How does a binder cover greasy side chains without stranding the charges beside them? That is the problem posed by this site on a DUF982 domain-containing protein from the Sinorhizobium/Ensifer group, where aromatic, aliphatic and charged residues mingle across helices and loops. The binder is a nanobody. Every structure and outcome here is a computational prediction, with no experimental measurement behind it.

Target: MYEIPWSKPVNINMLDGRCRTVVGPLDAMHCLQSEWPVRDGAYYGCAIRACNAALKRRKRPEDARAAFIAALREAFLTVVPMQEEGHGPRPLE

Starting nanobody: QVQLVESGGGLVQAGGSLRLSCAASRRLSSSYASAWFRQAPGKEREFVAKISGSGDKTTYGDSVKGRFTISRDNAEYLVYLQMDSLKPEDTAVYYCAAVDLSPPGYSRIPEVYWGQGTQVTVSS

Backbone model:
């Protein structure tokens, strides 16, 4: 099964502090299955199904990207954009 | 729109206990998941605990597992964090978060609401 790159990747601050760049539905499936903190949410399930459907050409890759971002927010993971998102960690001094 | 206000922070000696509360500006229905995060100076924001809207599923960060307990008062729509066996490493600003997970389909992105934080300082 081959990757179908999204036009814009998704940059994530994982709960362990790592920055993870997810480039498409195949990479997203690996992230959801191997790196997800909790696998019991409705959006988690939707993202798995949407990414799988996109890899099978039954769904647009960009719809899978949207489903992945919803699962990301369900897990309280932070998207790290090149521009003003404000979700990354900040010193509080 | 939901506003979250944390309370219960303060100064506590190592080994002590503290209970944080998160009050929402409106009732949080069972469709909301809630969580606590923390951020220490010079560090990235760290996941502490989360609880499902039903209250039956909880998850903890490895550094607090066994010492912290998240709970929820569904009747009053309050979220609590009981912190026991506190260590200096627990010193941080603690943030409450909530997200409405009503079943919107995968094309809809739920909005995450954040509080402004409460300071917890654990002295040695």
């Amino acid at each position: 099964m081959y990757e179908i790159p999204w036009s814009k990747p998704v940059n994530i601050n994982m709960l362990d502090g790592r920055c993870r760049t997810v480039v498409g539905p195949l990479d997203a499936m690996h992230c959801l299955q191997s790196e997800w903190p909790v696998r019991d949410g409705a959006y988690y399930g939707c993202a798995i199904r949407a990414c799988n459907a996109a890899l099978k050409r039954r769904k647009r890759p960009e719809d899978a990207r949207a489903a992945f971002i919803a699962a990301l927010r369900e897990a309280f993971l932070t998207v790290v954009p090149m521009q003003e998102e404000g979700h990354g960690p900040r010193p509080l001094e | 729109q939901v506003q979250l206000v944390e309370s219960g922070g303060g100064l506590v000696q190592a080994g002590g206990s503290l209970r944080l509360s998160c009050a929402a500006s409106r009732r949080l229905s069972s469709s909301y998941a809630s969580a606590w995060f923390r951020q220490a100076p010079g560090k990235e924001r760290e996941f502490v605990a989360k609880i499902s809207g039903s209250g039956d599923k909880t998850t903890y960060g490895d550094s607090v597992k066994g010492r912290f307990t998240i709970s929820r008062d569904n009747a009053e729509y309050l979220v609590y964090l009981q912190m026991d066996s506190l260590k200096p490493e627990d010193t941080a600003v603690y943030y409450c978060a909530a997200v409405d997970l009503s079943p919107p389909g995968y094309s809809r992105i739920p909005e995450v609401y954040w509080g402004q934080g409460t300071q917890v300082t654990v002295s040695s």

Numbering is sequential along each chain, not by an antibody scheme. At the start, binder A33, A35, F37, A97, V99 and V112 gather around target F76, while CDR3, the third binding loop, also reaches target Y43, R73 and E74. Each trial mutates the best design so far, called the parent.

## Trial 1: position 106

What does Y106->L do in CDR3?

Prediction: The mutant ranks higher and becomes the parent. The tyrosine hydrogen-bonds to target K59 and packs against K59 and A67, whereas leucine keeps no lasting contact. The contacts do not explain the gain.

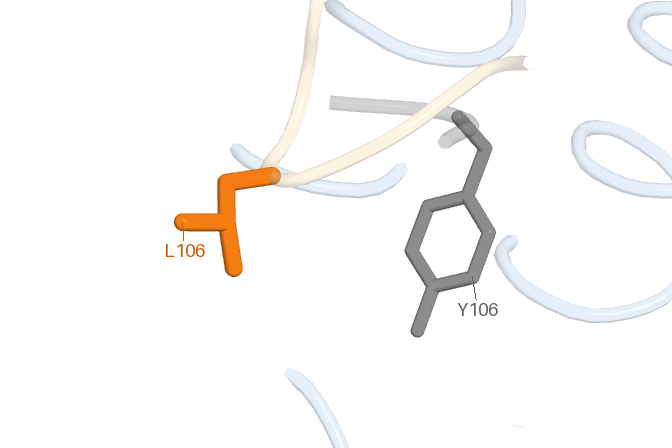
Y106->L, with the old binder overlaid on the new pose, the old side chain gray and the new orange; target residues, blue in these close-ups, are too distant to appear. Here and below, any dashes link polar atoms that lie close in one sampled model; the text goes by what most predictions agree on, which may be fewer bonds.

## Trial 2: positions 35, 99 and 101

What happens when A35->P in CDR1 joins V99->I and L101->H in CDR3?

Prediction: The calculation strongly disfavors the set. All three positions keep their partners, and I99 adds target E74. Binder K50 gains a salt bridge to target D40, but binder A33 leaves target F76 and binder F47 leaves target L15. No single mutation can be blamed.

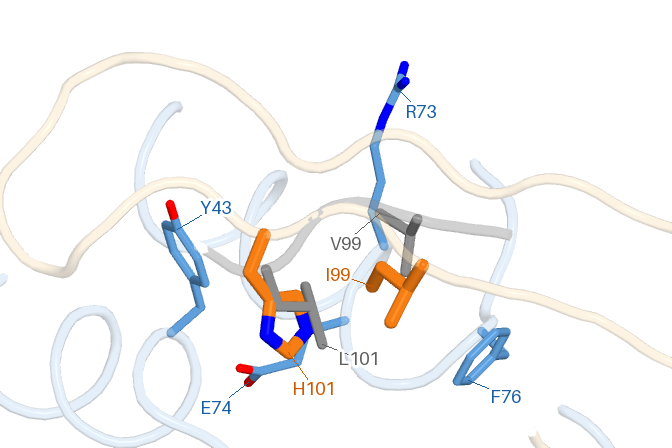
V99->I and L101->H with target Y43, R73, E74 and F76.

## Trial 3: position 99

How does an acid fare here, with V99->D?

Prediction: It ranks far lower. Valine packs against target F76, while the aspartate mutant has no reliable pose. Burying a carboxylate against an aromatic ring probably costs hydration that nothing repays.

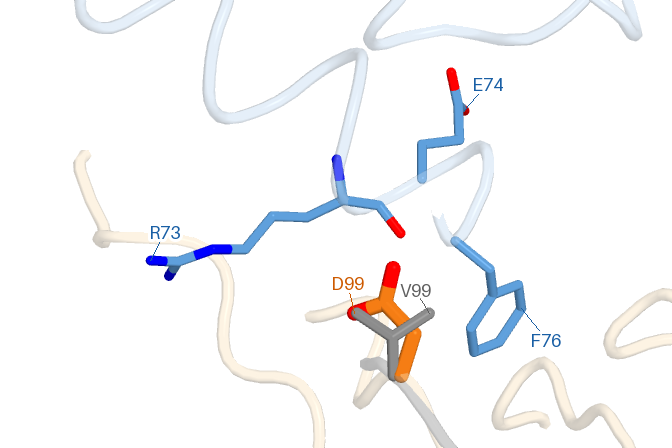
V99->D, overlaid on the parent's pose, with target R73, E74 and F76.

## Trial 4: position 101

What comes of introducing a ring with L101->F?

Prediction: The modelled interaction gets much weaker. Leucine lies against target Y43 and E74, but with phenylalanine the binder cannot be placed confidently. Both side chains are hydrophobic, so shape or size is the likely difficulty.

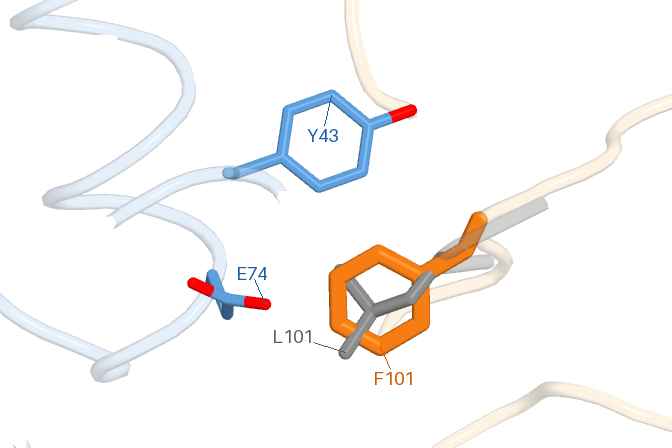
L101->F, overlaid on the parent's pose, with target Y43 and E74.

## Trial 5: position 103

How does CDR3 respond to P103->N?

Prediction: The mutation is favored by the calculation and is carried forward. Either residue only grazes target Y43. Binder K50 gains a hydrogen bond to the backbone of target A75, while binder F37 and R45 lose target L15 and T78, respectively. Removing proline's backbone constraint may let the loop settle differently.

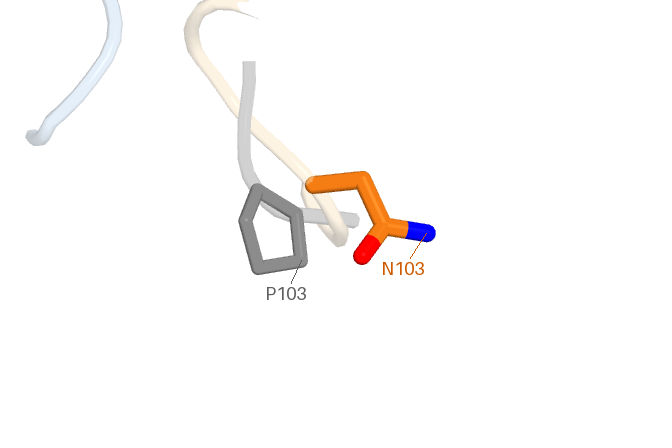
P103->N, with no target residue near enough to draw.

## Trial 6: position 109

What does I109->Y change in CDR3?

Prediction: The design ranks lower. Tyrosine keeps isoleucine's contacts with target A66, I69 and R73 and adds A70. But the pose shifts, breaking the bond from binder K50 to target A75 and parting binder A33 from target F76. Extra local contact may come at the expense of the wider fit.

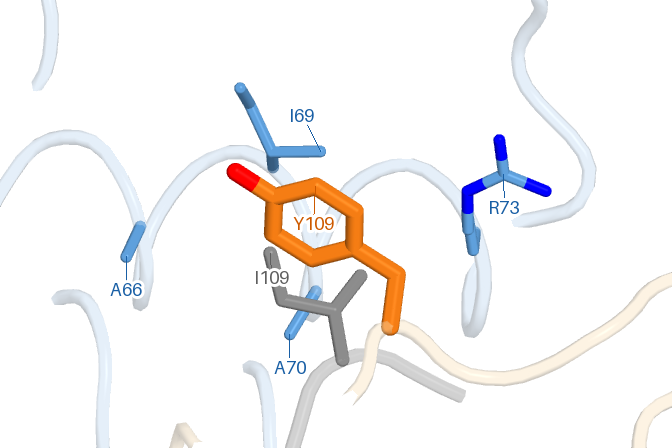
I109->Y with target A66, I69, A70 and R73.

## Trial 7: position 110

And the neighboring CDR3 mutation, P110->L?

Prediction: This is heavily disfavored. Proline packs against target Y43 and A70, and its backbone hydrogen-bonds to target R73. Leucine instead meets target L72, R73 and V79 in a different pose. The proline ring plausibly holds the loop in a shape that suits this surface.

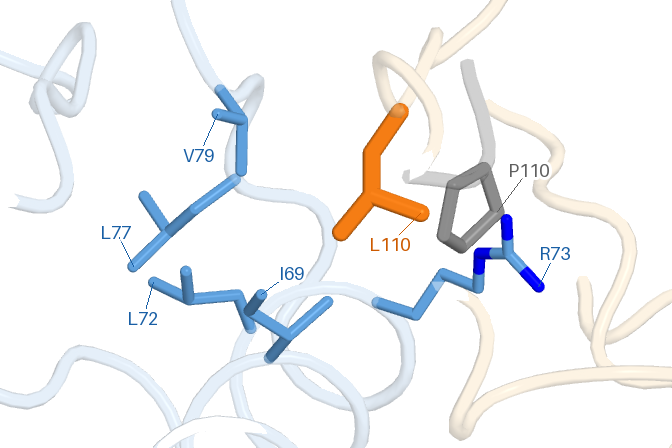
P110->L, with the old binder overlaid on the new pose, beside target I69, L72, R73, L77 and V79.

## Trial 8: position 101

What about a smaller, polar residue, with L101->T?

Prediction: The modelled interaction weakens. Threonine retains target E74 but loses Y43, and binder K50 again gives up its bond to target A75. Leucine's longer nonpolar reach seems useful for covering the tyrosine.

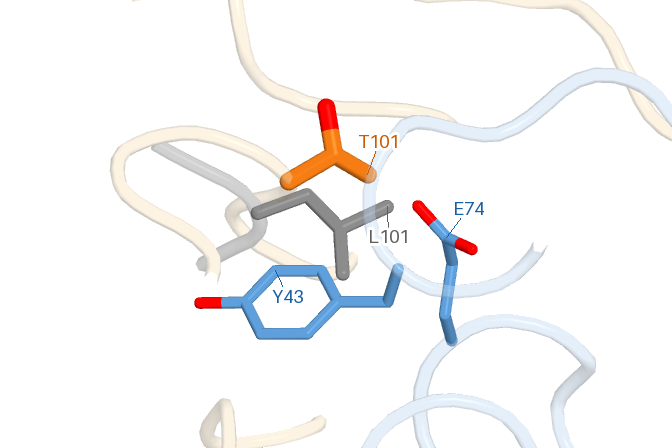
L101->T with target Y43 and E74.

## Trial 9: positions 99, 103 and 108

How do V99->L, N103->S and R108->K fare together in CDR3?

Prediction: They rank far below the parent. L99 adds target R73 and E74 to F76, and the S103 backbone hydrogen-bonds to target Y43. K108 loses arginine's glancing contact with target Y43 and A70. These contacts neither account for so large a drop nor single out its cause.

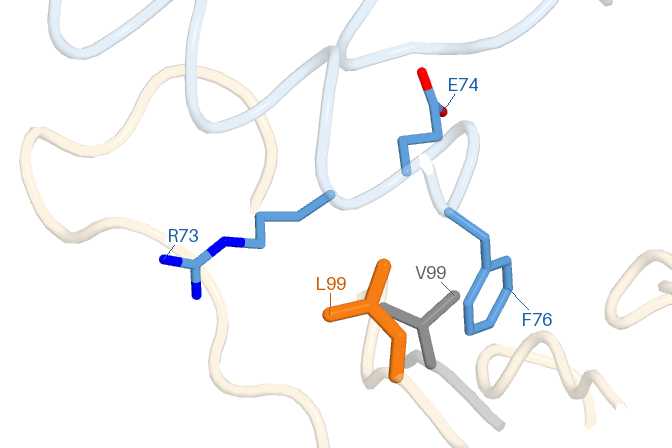
V99->L with target R73, E74 and F76.

## Trial 10: positions 57, 101 and 102

What follows from K57->F in CDR2 with L101->P and S102->R in CDR3?

Prediction: The modelled interaction becomes much weaker. F57 touches target D40 but cannot form lysine's salt bridge. P101 only skims target A42 and Y43, R102 loses serine's backbone hydrogen bond to Y43, and binder P104 lifts off both target residues. Binder S52 and S54 gain hydrogen bonds to D40, apparently without compensating. The mutations' separate effects are unknown.

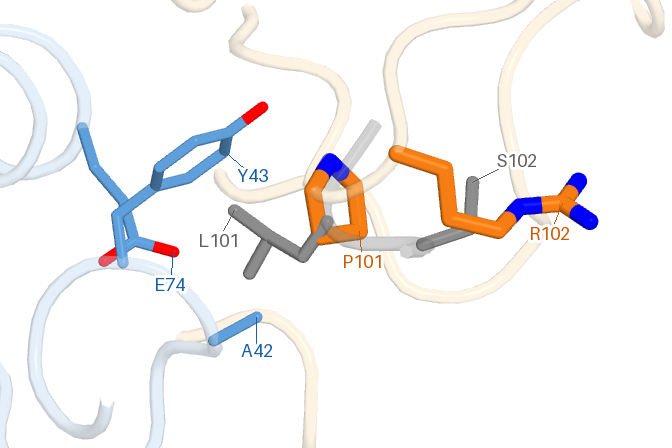
L101->P and S102->R with target A42, Y43 and E74.

## Trial 11: position 99

What does swapping a methyl for a hydroxyl do, in V99->T?

Prediction: The calculation disfavors it. Threonine still packs against target F76, though binder K50 loses its bond to target A75. Since the shape hardly changes, the result suggests a cost for polarity, milder than with aspartate.

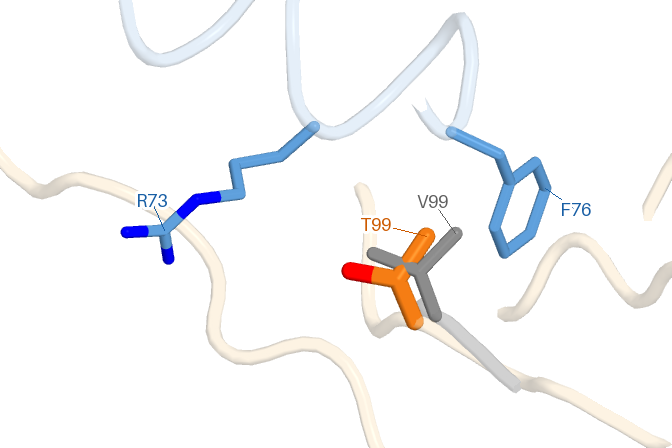
V99->T with target R73 and F76.

## Trial 12: position 101

How does a ring bearing a hydroxyl fare, in L101->Y?

Prediction: The mutant falls far down the ranking. No dependable pose emerges to replace leucine's packing on target Y43 and E74. Together with the phenylalanine result, this suggests that a large, flat ring fits poorly here.

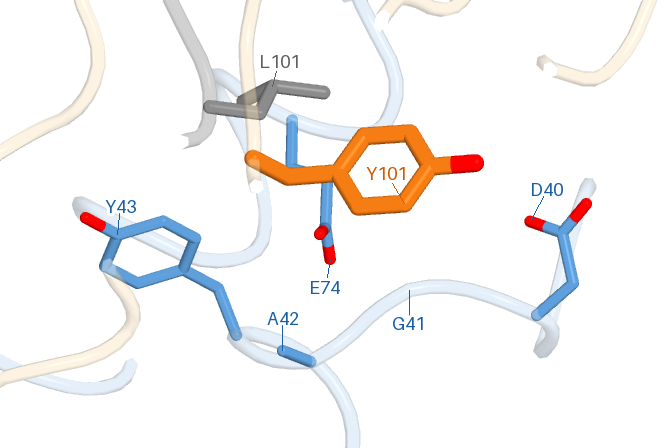
L101->Y with target D40, G41, A42, Y43 and E74.

## Trial 13: position 35

What is the effect of A35->V in CDR1?

Prediction: It is strongly disfavored. Alanine sits against target F76, and with valine the model finds no convincing placement. The added methyl groups probably crowd the space that the target's ring occupies.

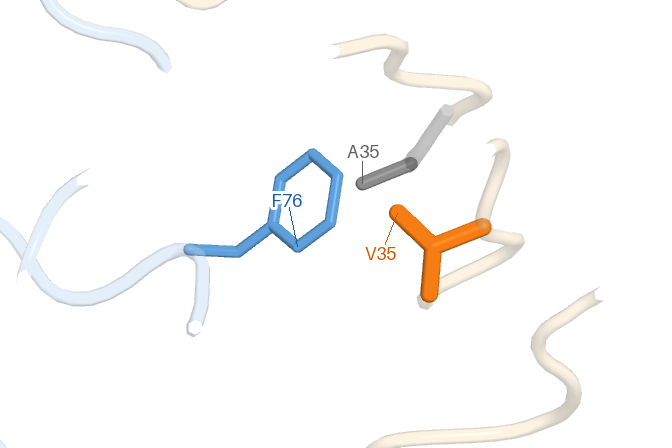
A35->V with target F76.

## Trial 14: position 109

What does the largest side chain do, in I109->W?

Prediction: The modelled interaction gets weaker. Tryptophan holds none of isoleucine's contacts with target A66, I69 and R73. The pose moves, binder K57 loses its salt bridge to target D40, and binder E44 approaches the like-charged target D16. As with tyrosine, bulk here appears to displace the binder.

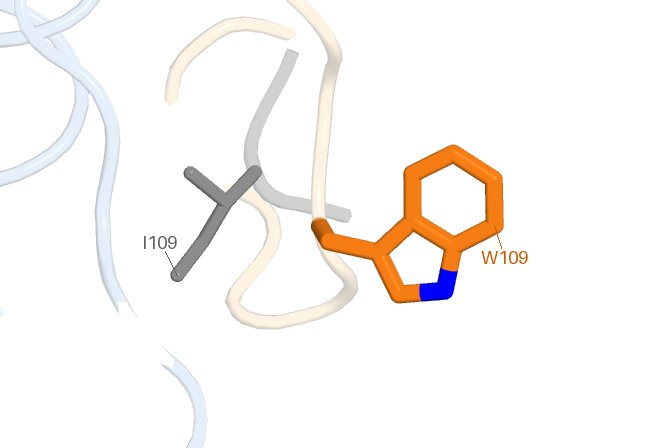
I109->W, with the old binder overlaid on the new pose and no target residue near enough to draw.

## Trial 15: positions 59, 106 and 112

What happens when T59->Y in CDR2 accompanies L106->S and V112->Y in CDR3?

Prediction: The combination ranks higher and becomes the parent. Where threonine only brushes target V38, Y59 packs against target L15, P37 and V38. Y112 keeps valine's packing on target R73 and F76 and adds hydrogen bonds to the backbone of L72 and R73. Position 106 still has no lasting contact. The pose shifts, and binder A97 leaves F76. Either tyrosine could be helping, but this trial cannot divide the credit.

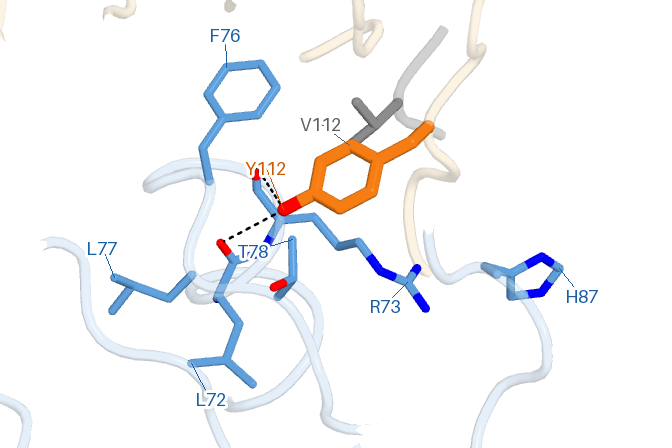
V112->Y with target L72, R73, F76, L77, T78 and H87.

## Trial 16: position 112

What does the reversal Y112->V do on its own?

Prediction: It ranks lower, so tyrosine stays. Valine still packs against target R73 and F76, but the hydrogen bonds to the backbone of L72 and R73 disappear. This isolates a contribution from Y112, probably because it pairs nonpolar packing with a well-placed hydroxyl.

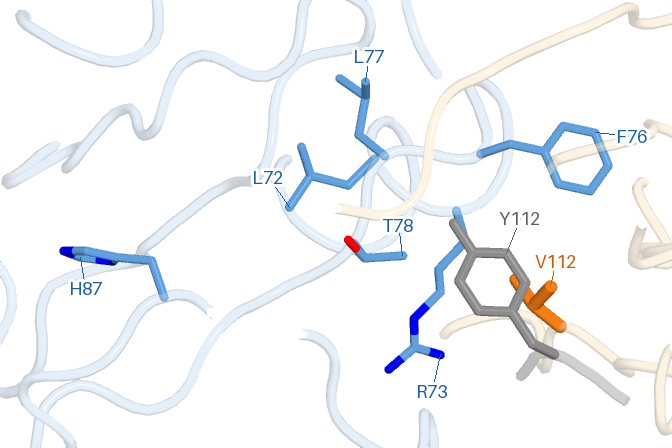
Y112->V with target L72, R73, F76, L77, T78 and H87.

## Trial 17: positions 99, 103 and 109

How does CDR3 take V99->G, N103->T and I109->P together?

Prediction: The calculation disfavors them sharply. In the parent, V99 packs on target F76, the N103 backbone bonds to target Y43, and I109 covers target A66, I69, A70 and R73. The mutant has no trustworthy pose. Lost packing and altered backbone flexibility are plausible causes, but cannot be separated.

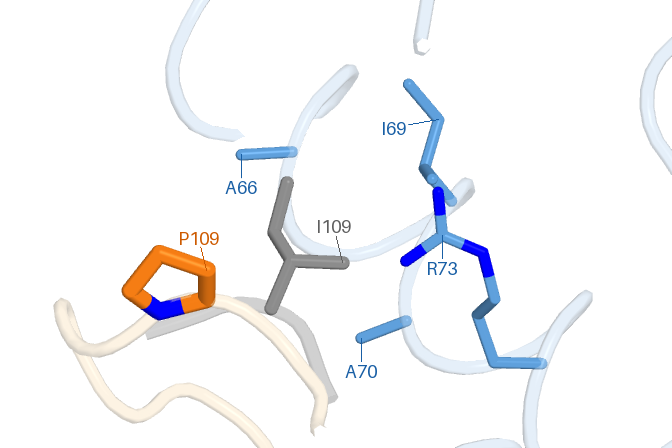
I109->P, overlaid on the parent's pose, with target A66, I69, A70 and R73.

## Trial 18: positions 57, 99 and 103

What about K57->R in CDR2 with V99->W and N103->M in CDR3?

Prediction: The design ranks much lower. The parent's residues engage target D40, F76 and Y43, respectively, whereas the mutant's placement is too uncertain to assign contacts. Tryptophan may crowd F76, though it is not tested alone.

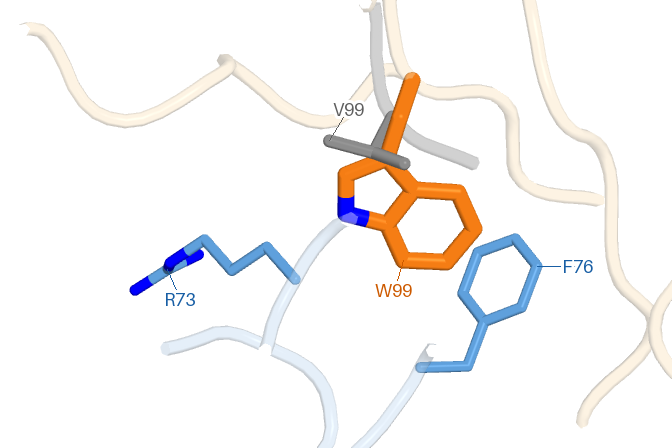
V99->W with target R73 and F76.

## Trial 19: position 109

How does a negative charge fare, with I109->E?

Prediction: The modelled interaction is far weaker, with no reliable pose. Glutamate could in principle pair with target R73, but isoleucine also covers target A66, I69 and A70. That nonpolar patch is probably a poor home for a carboxylate.

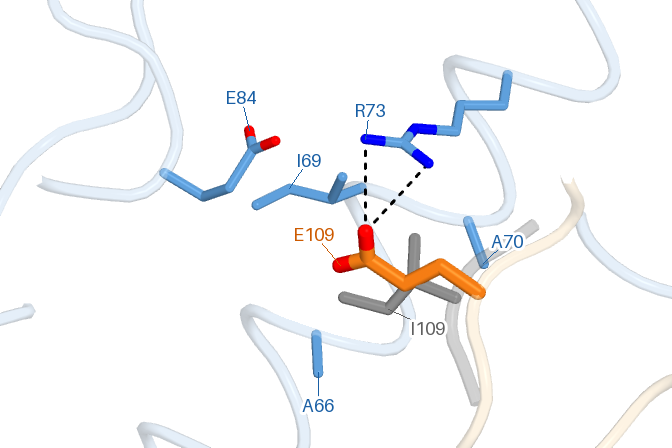
I109->E with target A66, I69, A70, R73 and E84.

## What the target wants

The best design comes from trial 15 and carries T59->Y, P103->N, Y106->S and V112->Y relative to the start. It ranks far above the starting nanobody, and its interface is predicted with confidence.

Final nanobody: QVQLVESGGGLVQAGGSLRLSCAASRRLSSSYASAWFRQAPGKEREFVAKISGSGDKTYYGDSVKGRFTISRDNAEYLVYLQMDSLKPEDTAVYYCAAVDLSNPGSSRIPEYYWGQGTQVTVSS

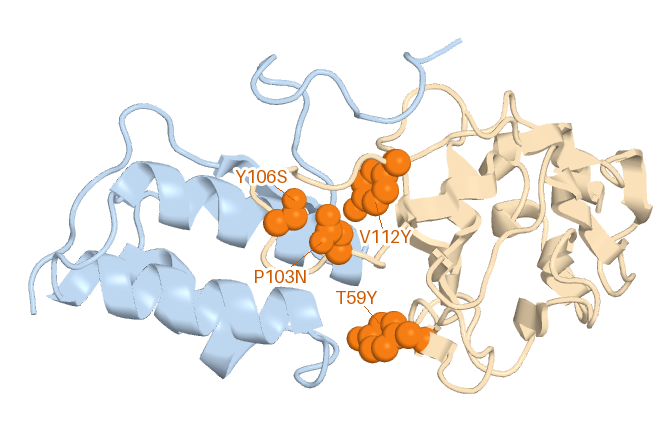
The final complex, target pale blue and binder pale orange, with side chains that differ from the start as orange spheres.

The predictions favor a close, largely nonpolar fit around target F76, with small alanine at binder position 35 and valine at 99, supported by binder A33 and F37. Along target Y43 and the helix bearing I69 and R73, they favor leucine at binder position 101, isoleucine at 109 and proline at 110. Asparagine is preferred to proline at 103, and 106 needs no steady target contact.

Tyrosine is favored at binder position 112, where it both packs and bonds to the target backbone. The best model also lays binder Y59 over target L15, P37 and V38, pairs binder K57 with target D40, and bonds binder K50 to the backbone of target A75, although none of these is tested alone.

The calculations argue against acids at 99 and 109, threonine at 99 or 101, large aromatic rings at 101 and 109, extra bulk at 35, and leucine in place of P110. Added contacts are not enough: the predictions favor side chains that fit without disturbing the packing around them.